The target is a thermonuclease family protein from a Gammaproteobacteria bacterium, possibly a single domain of it.

Target sequence: MCTVAGHLPGRVVRVLDGDRIVIDQRGVQTQVALAGIDAPELNQPWGQTAAAELYRTLGGAFVVVETATGNRNGVYGRIVFESRDIALDLLRLGLAWSTEPRDPGDARPHPYNVAEESARAARRGLWSDPTPIPPWEWRRHGPDAAD

The site spans several strands and a neighbouring helix, and the starting design is a 71-residue minibinder.

Starting sequence: SPEAIIEAFKGMDLDQQKRFLTQFQRENEHEPSSDEEEDEEFRVPRLSPEIQKLADRLFDIKVRKMIAEAQ

Structure prediction before any mutation:
Amino acid sequence: MCTVAGHLPGRVVRVLDGDRIVIDQRGVQTQVALAGIDAPELNQPWGQTAAAELYRTLGGAFVVVETATGNRNGVYGRIVFESRDIALDLLRLGLAWSTEPRDPGDARPHPYNVAEESARAARRGLWSDPTPIPPWEWRRHGPDAAD
Amino acid sequence: SPEAIIEAFKGMDLDQQKRFLTQFQRENEHEPSSDEEEDEEFRVPRLSPEIQKLADRLFDIKVRKMIAEAQ
């Protein structure tokens, strides 16, 4: 469960990939990763599409990032923009994987897990591929594995 | 004028302020800082320094209002 600890306002000035952006606040730029999801890397199938969708939605937008914790290298946070949870929308489109824990006995699964399952059932986005590679596996064995 | 814009903005509710900032950004992004590399990196065109200062002030006002209303 993500606990919101703070708010980081800024204008989105760059999208790095389908789950990472850069916001600018008075000249200070901060890299923000969308909490609770993991999107395909830019060089991974669907990665350009996920980044393009995030750019379409948030590029140039003024947002407040709801952070759980922060550090000087970057933050993980949740962005609600125009009354929509952006990570949730990406999941519904099949443009990201939920990283929220799955409790088999939980009568009320996390909304991100529900959104991913909806995209899987509809074969949206990356779920149209019969054997999609998760980004965490892609990072281990793909072209960007050097880091 | 910047002060007239700020005063009008202060009188808006949060939904109006959100829409204003979205439109303000769109109308003022004609600054030609973007190039082909920015599209590949998904970089947003820059605002001019004077417009950026105004945008920062407007957004600060909106954030303060948002916090006050959430109490």

A binder loop runs along target V13 and V15, beside the helix carrying Y55, while binder helices 2 and 3 flank target F62. Charged target residues, including R11, R26 and E82, border these nonpolar patches. All structures and binding changes are computed rather than measured, reflecting a model's assessment of each interface. Each mutant is made from the current lead and compared with it.

What does K18N/V44G/F59Q/M66F do to the starting design?

Result: It ranks lower, and cannot be placed reliably on the target. Originally, binder K18 rests against target E82, V44 against V13, G59 and G60, F59 against the strands around P9 and F62, and M66 against V64. Losing nonpolar bulk at 44 and 59 is a plausible cause, though no swap is isolated.

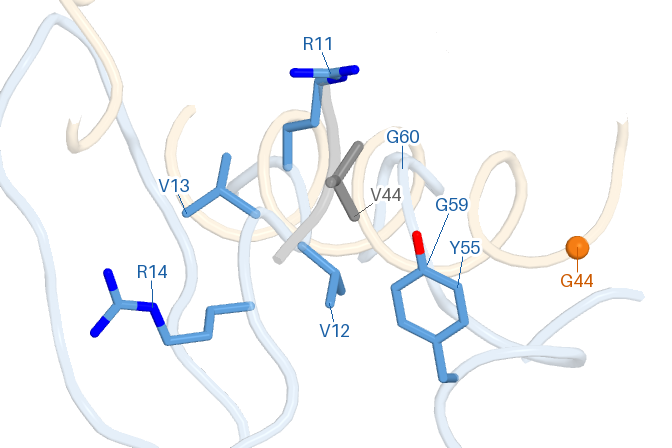
V44G overlaid on the earlier pose near target V13, G59 and G60, with the old side chain gray, the new orange and target residues blue. In every panel, a dashed line is a polar contact in that particular model; some don't hold up in repeat predictions, and the text doesn't count them.

What about V44F alone?

Result: This mutant ranks higher and becomes the current lead. The loop residue keeps its backbone hydrogen bond to target V13, and its ring now reaches V12, V15 and Y55, probably filling this nonpolar hollow better than valine. Binder P45 gains a backbone hydrogen bond to target R11, while binder Q25 stops packing against G60.

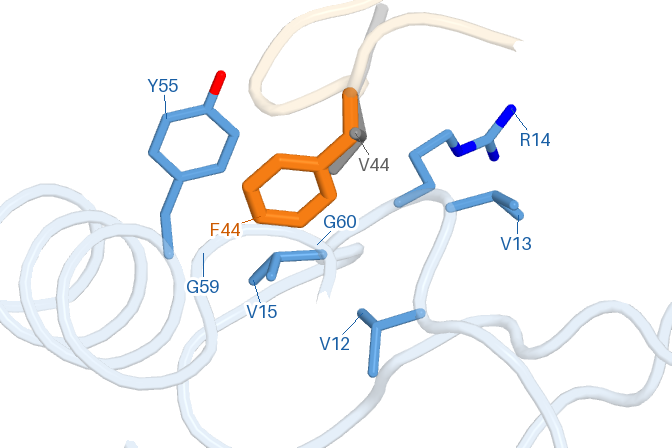
V44F among target V12, V13, V15 and Y55.

How does L21G in helix 2 fare?

Result: It is expected to reduce affinity, and its pose is uncertain. Binder L21 only grazes target F62, so contacts explain little. Glycine's flexibility may weaken the helix in this version of the binder.

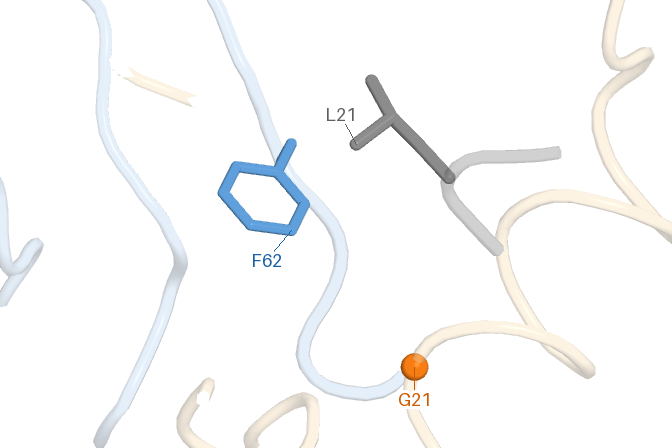
L21G overlaid on the earlier pose beside target F62.

And K18A, in the same helix?

Result: It ranks lower, with no dependable binding arrangement. Binder K18 lies against target E82, and alanine has neither its reach nor its complementary charge. The current lead may rely on that contact.

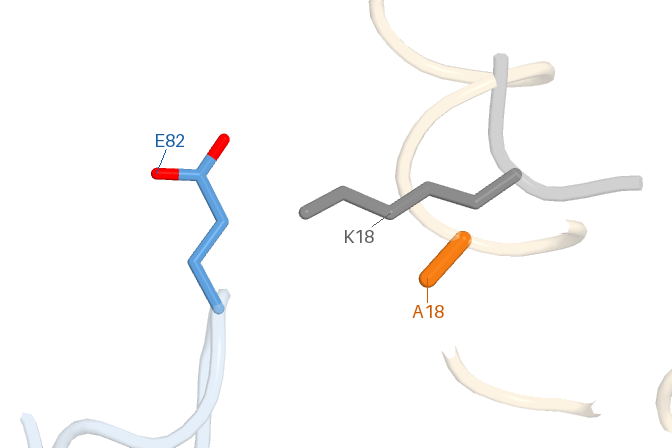
K18A beside target E82.

What happens with D60P in helix 3?

Result: A large drop in affinity is expected, and no clear pose emerges. The swap removes the acid that forms a salt bridge with target R26. Proline also disrupts helices, so it could disturb the packing of binder F59 next door.

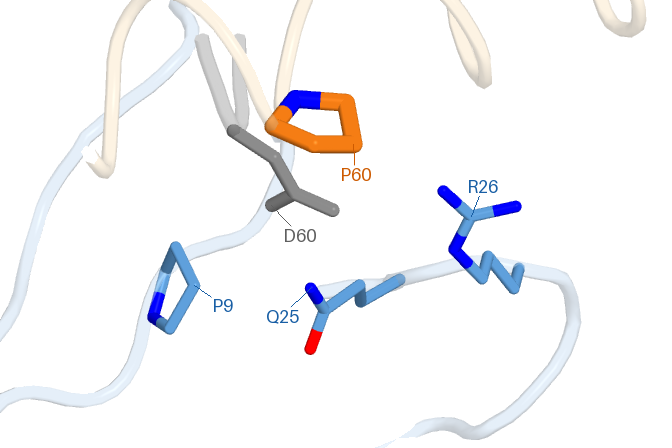
D60P near target P9, Q25 and R26.

What does P45W do in the loop?

Result: The mutant ranks far lower and its placement is unresolved. Binder P45 hydrogen bonds to target R11 through its backbone. Tryptophan could in principle do likewise, which suggests that lost rigidity or added bulk is the problem.

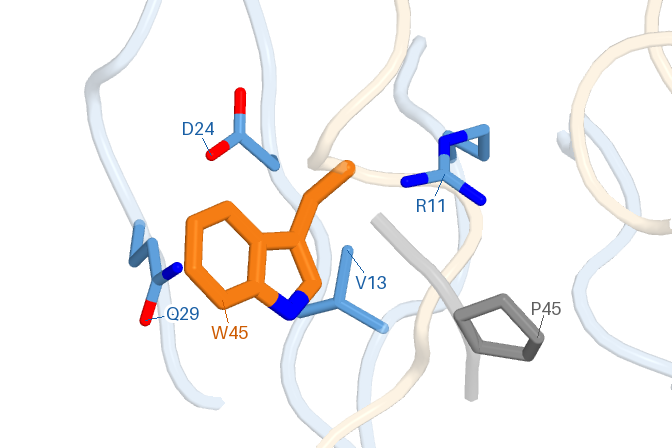
P45W overlaid on the earlier pose near target R11, V13 and D24.

How does Q25V/F42M/F44L/D60F compare?

Result: It ranks far lower, without a trustworthy pose. In the current lead, binder F42 and F44 both press on target V15 and Y55, binder Q25 hydrogen bonds to the backbone of target G60, and binder D60 pairs with target R26. The rings and polar groups disappear together, so blame cannot be assigned.

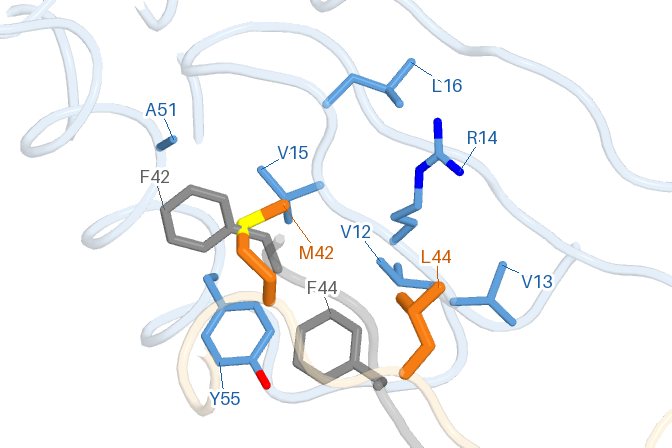
F44L and F42M overlaid on the earlier pose near target V13, V15, A51 and Y55.

What if the swap is F44Y?

Result: It is expected to reduce affinity sharply, and the binder is no longer placed with confidence. Tyrosine adds only a hydroxyl to the ring lying among target V12, V13, V15 and Y55. That group may find neither room nor a hydrogen bond partner there.

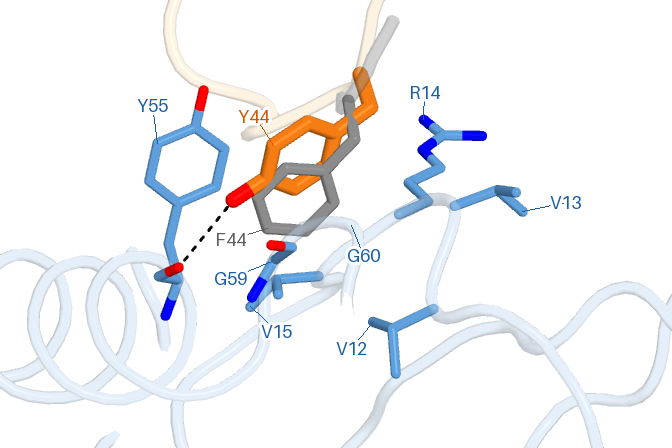
F44Y among target V12, V13, V15 and Y55.

What comes of the loop swaps E40Y/R43L/L47E?

Result: Together they rank far lower, leaving the pose in doubt. Binder E40 has no steady contact, R43 lies against target R14 and hydrogen bonds through its backbone to Y55, and L47 touches target R11. Removing the like-charge pairing with R14 might seem helpful, but any benefit is hidden in the combination.

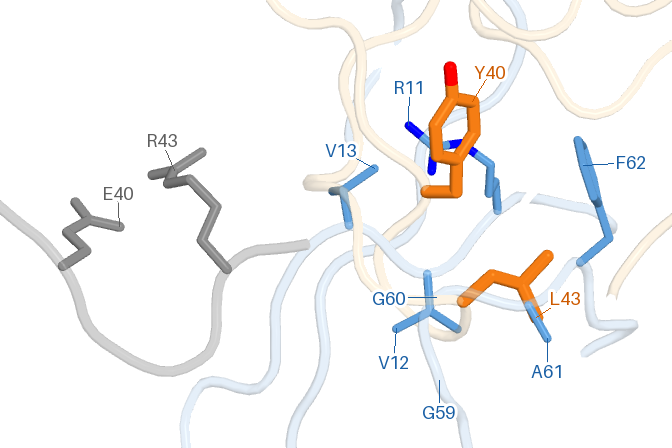
R43L and E40Y overlaid on the earlier pose, with target R11, V13, G60 and F62.

How about E37N/A55S/K62F/K65R?

Result: This mutant ranks far higher, and all four swaps carry into the current lead. Binder K62 has no steady contact, whereas the new phenylalanine meets target P9, F62 and V64. Binder N37, S55 and R65 hold no steady contacts, with position 55 giving up target F62. The pose shifts, bringing binder K18 onto target F62 and V64 and binder T22 onto A61, while some contacts with target G60 and R14 lapse. Covering the nonpolar strand surface with a ring is the likeliest explanation, though K62F is not tested alone.

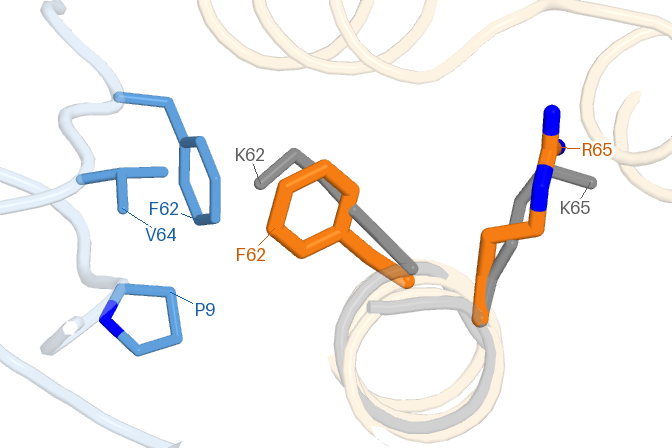
K62F and K65R with target P9, F62 and V64, the old binder overlaid on the new pose.

What follows from Q25T/R26N/F42I/F59S?

Result: Predicted affinity falls steeply, and no reliable pose remains. In the current lead, binder Q25 hydrogen bonds to target R11, and binder R26 forms a salt bridge with target E82. Binder F42 covers target V15, A51, A52 and Y55, while F59 lies across target P9, Q25, R26 and F62. Each replacement is smaller and may fall short of these partners.

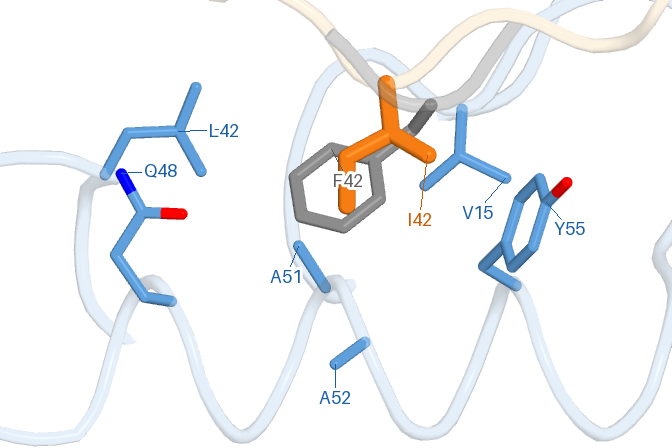
F42I near target V15, A51, A52 and Y55.

Where does T22E/F42D/F44I rank?

Result: Far lower, with its position on the target unclear. Binder T22 fits against target A61 and F81 and hydrogen bonds to the backbone of target F62. Charge here or in binder F42's nonpolar site is probably costly, and branched isoleucine may fit poorly at 44, but these effects cannot be separated.

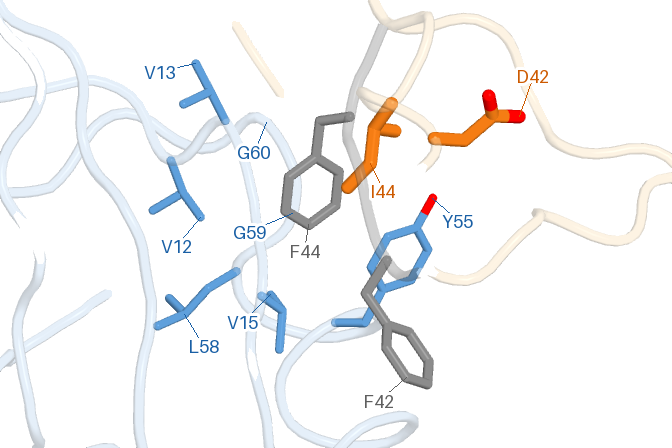
F44I and F42D near target V13, V15, Y55 and L58.

Does Q52E in helix 3 make a difference?

Result: It ranks about the same and is not kept. A hydrogen bond to target R11 becomes a salt bridge, but the new acid also sits near target D24, which may cancel the gain. Binder R26 also loses its salt bridge to target E82.

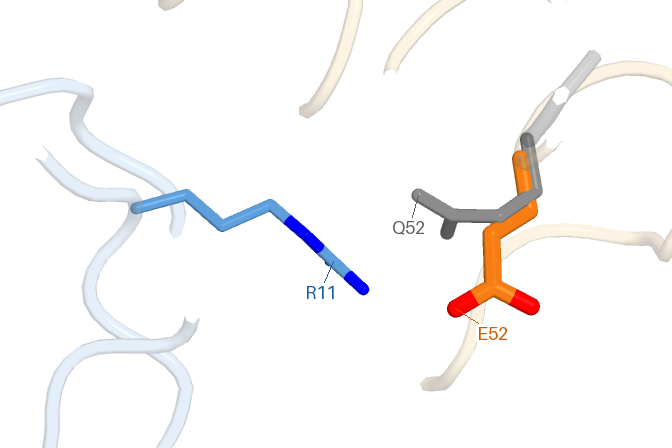
Q52E beside target R11.

What about Q25E in helix 2?

Result: Expected affinity is essentially unchanged, so the current lead stays. Glutamate still lies against target R11 and G60, trading the hydrogen bond to R11 for a salt bridge. The cost of shedding water from the charges may offset their attraction.

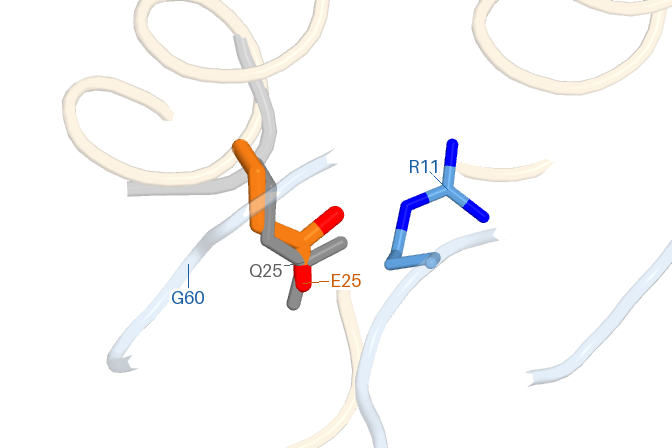
Q25E beside target R11 and G60.

How does F44M fare?

Result: It ranks about level with the current lead, which keeps F44. Methionine preserves the backbone hydrogen bond to target V13 and packing against Y55 and G59, adding G60 but losing V12, R14, V15 and L58. A flexible nonpolar chain can apparently stand in for the ring.

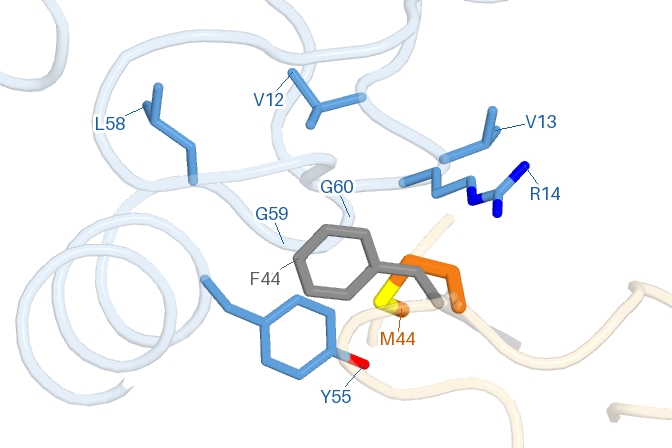
F44M among target V13, Y55, G59 and G60.

What does D15E/K18A/L21G do in helix 2?

Result: It is expected to enhance affinity and becomes the current lead. Binder D15 has no steady contact, but the longer E15 hydrogen bonds to target S83. Binder A18 keeps target F62 but not V64, and G21 only brushes that ring. Binder Q25 moves its hydrogen bond from target R11 to the G60 backbone, and binder R26 gains one to the T57 backbone. K18A and L21G each rank lower alone in an earlier lead, so E15 or the intervening swaps and pose shift may change what these positions need.

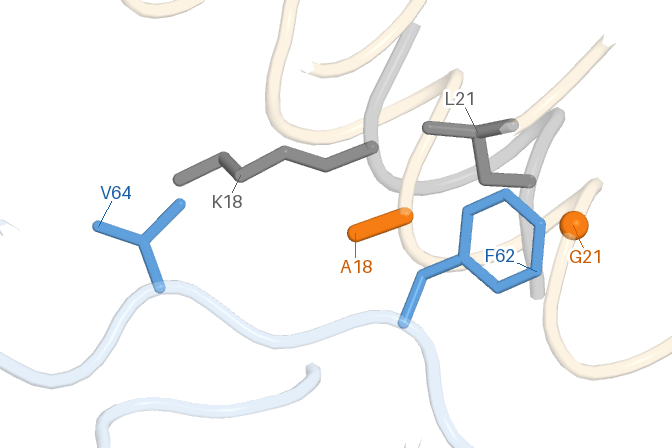
K18A and L21G beside target F62 and V64.

This mutant is the best overall, carrying D15E/K18A/L21G/E37N/V44F/A55S/K62F/K65R. It ranks far higher than the start, with a confidently predicted interface.

Final sequence: SPEAIIEAFKGMDLEQQARFGTQFQRENEHEPSSDENEDEEFRFPRLSPEIQKLSDRLFDIFVRRMIAEAQ

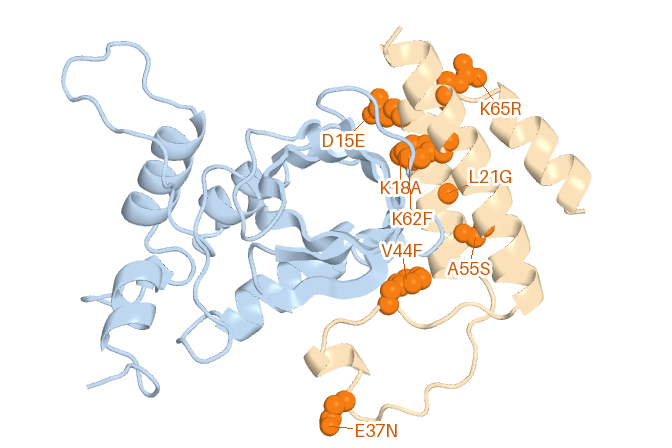
The final complex, with the target pale blue, the binder pale orange and side chains that differ from the start as orange spheres.

What does this target want from a binder?

The predictions favor a loop whose backbone pairs with target V13 and V15 and presents large nonpolar side chains. At binder position 44, phenylalanine outranks valine, and methionine does about as well as phenylalanine. Phenylalanine also appears to suit 42, though it is only replaced in combinations. On helix 3, binder F59, F62 and M66 cover the patch formed by target P9, F62 and V64.

Around this core, the favored design has binder D56 and D60 pairing with target R11 and R26, binder E15 reaching S83, and binder T22, Q25 and R26 hydrogen bonding to the target backbone. Small residues at 18 and 21 suit only some contexts, and turning hydrogen bonds to target R11 into salt bridges brings no predicted gain. The predictions argue against tyrosine at 44, tryptophan at 45 and proline at 60 and, less directly, against small or charged replacements for the aromatic anchors.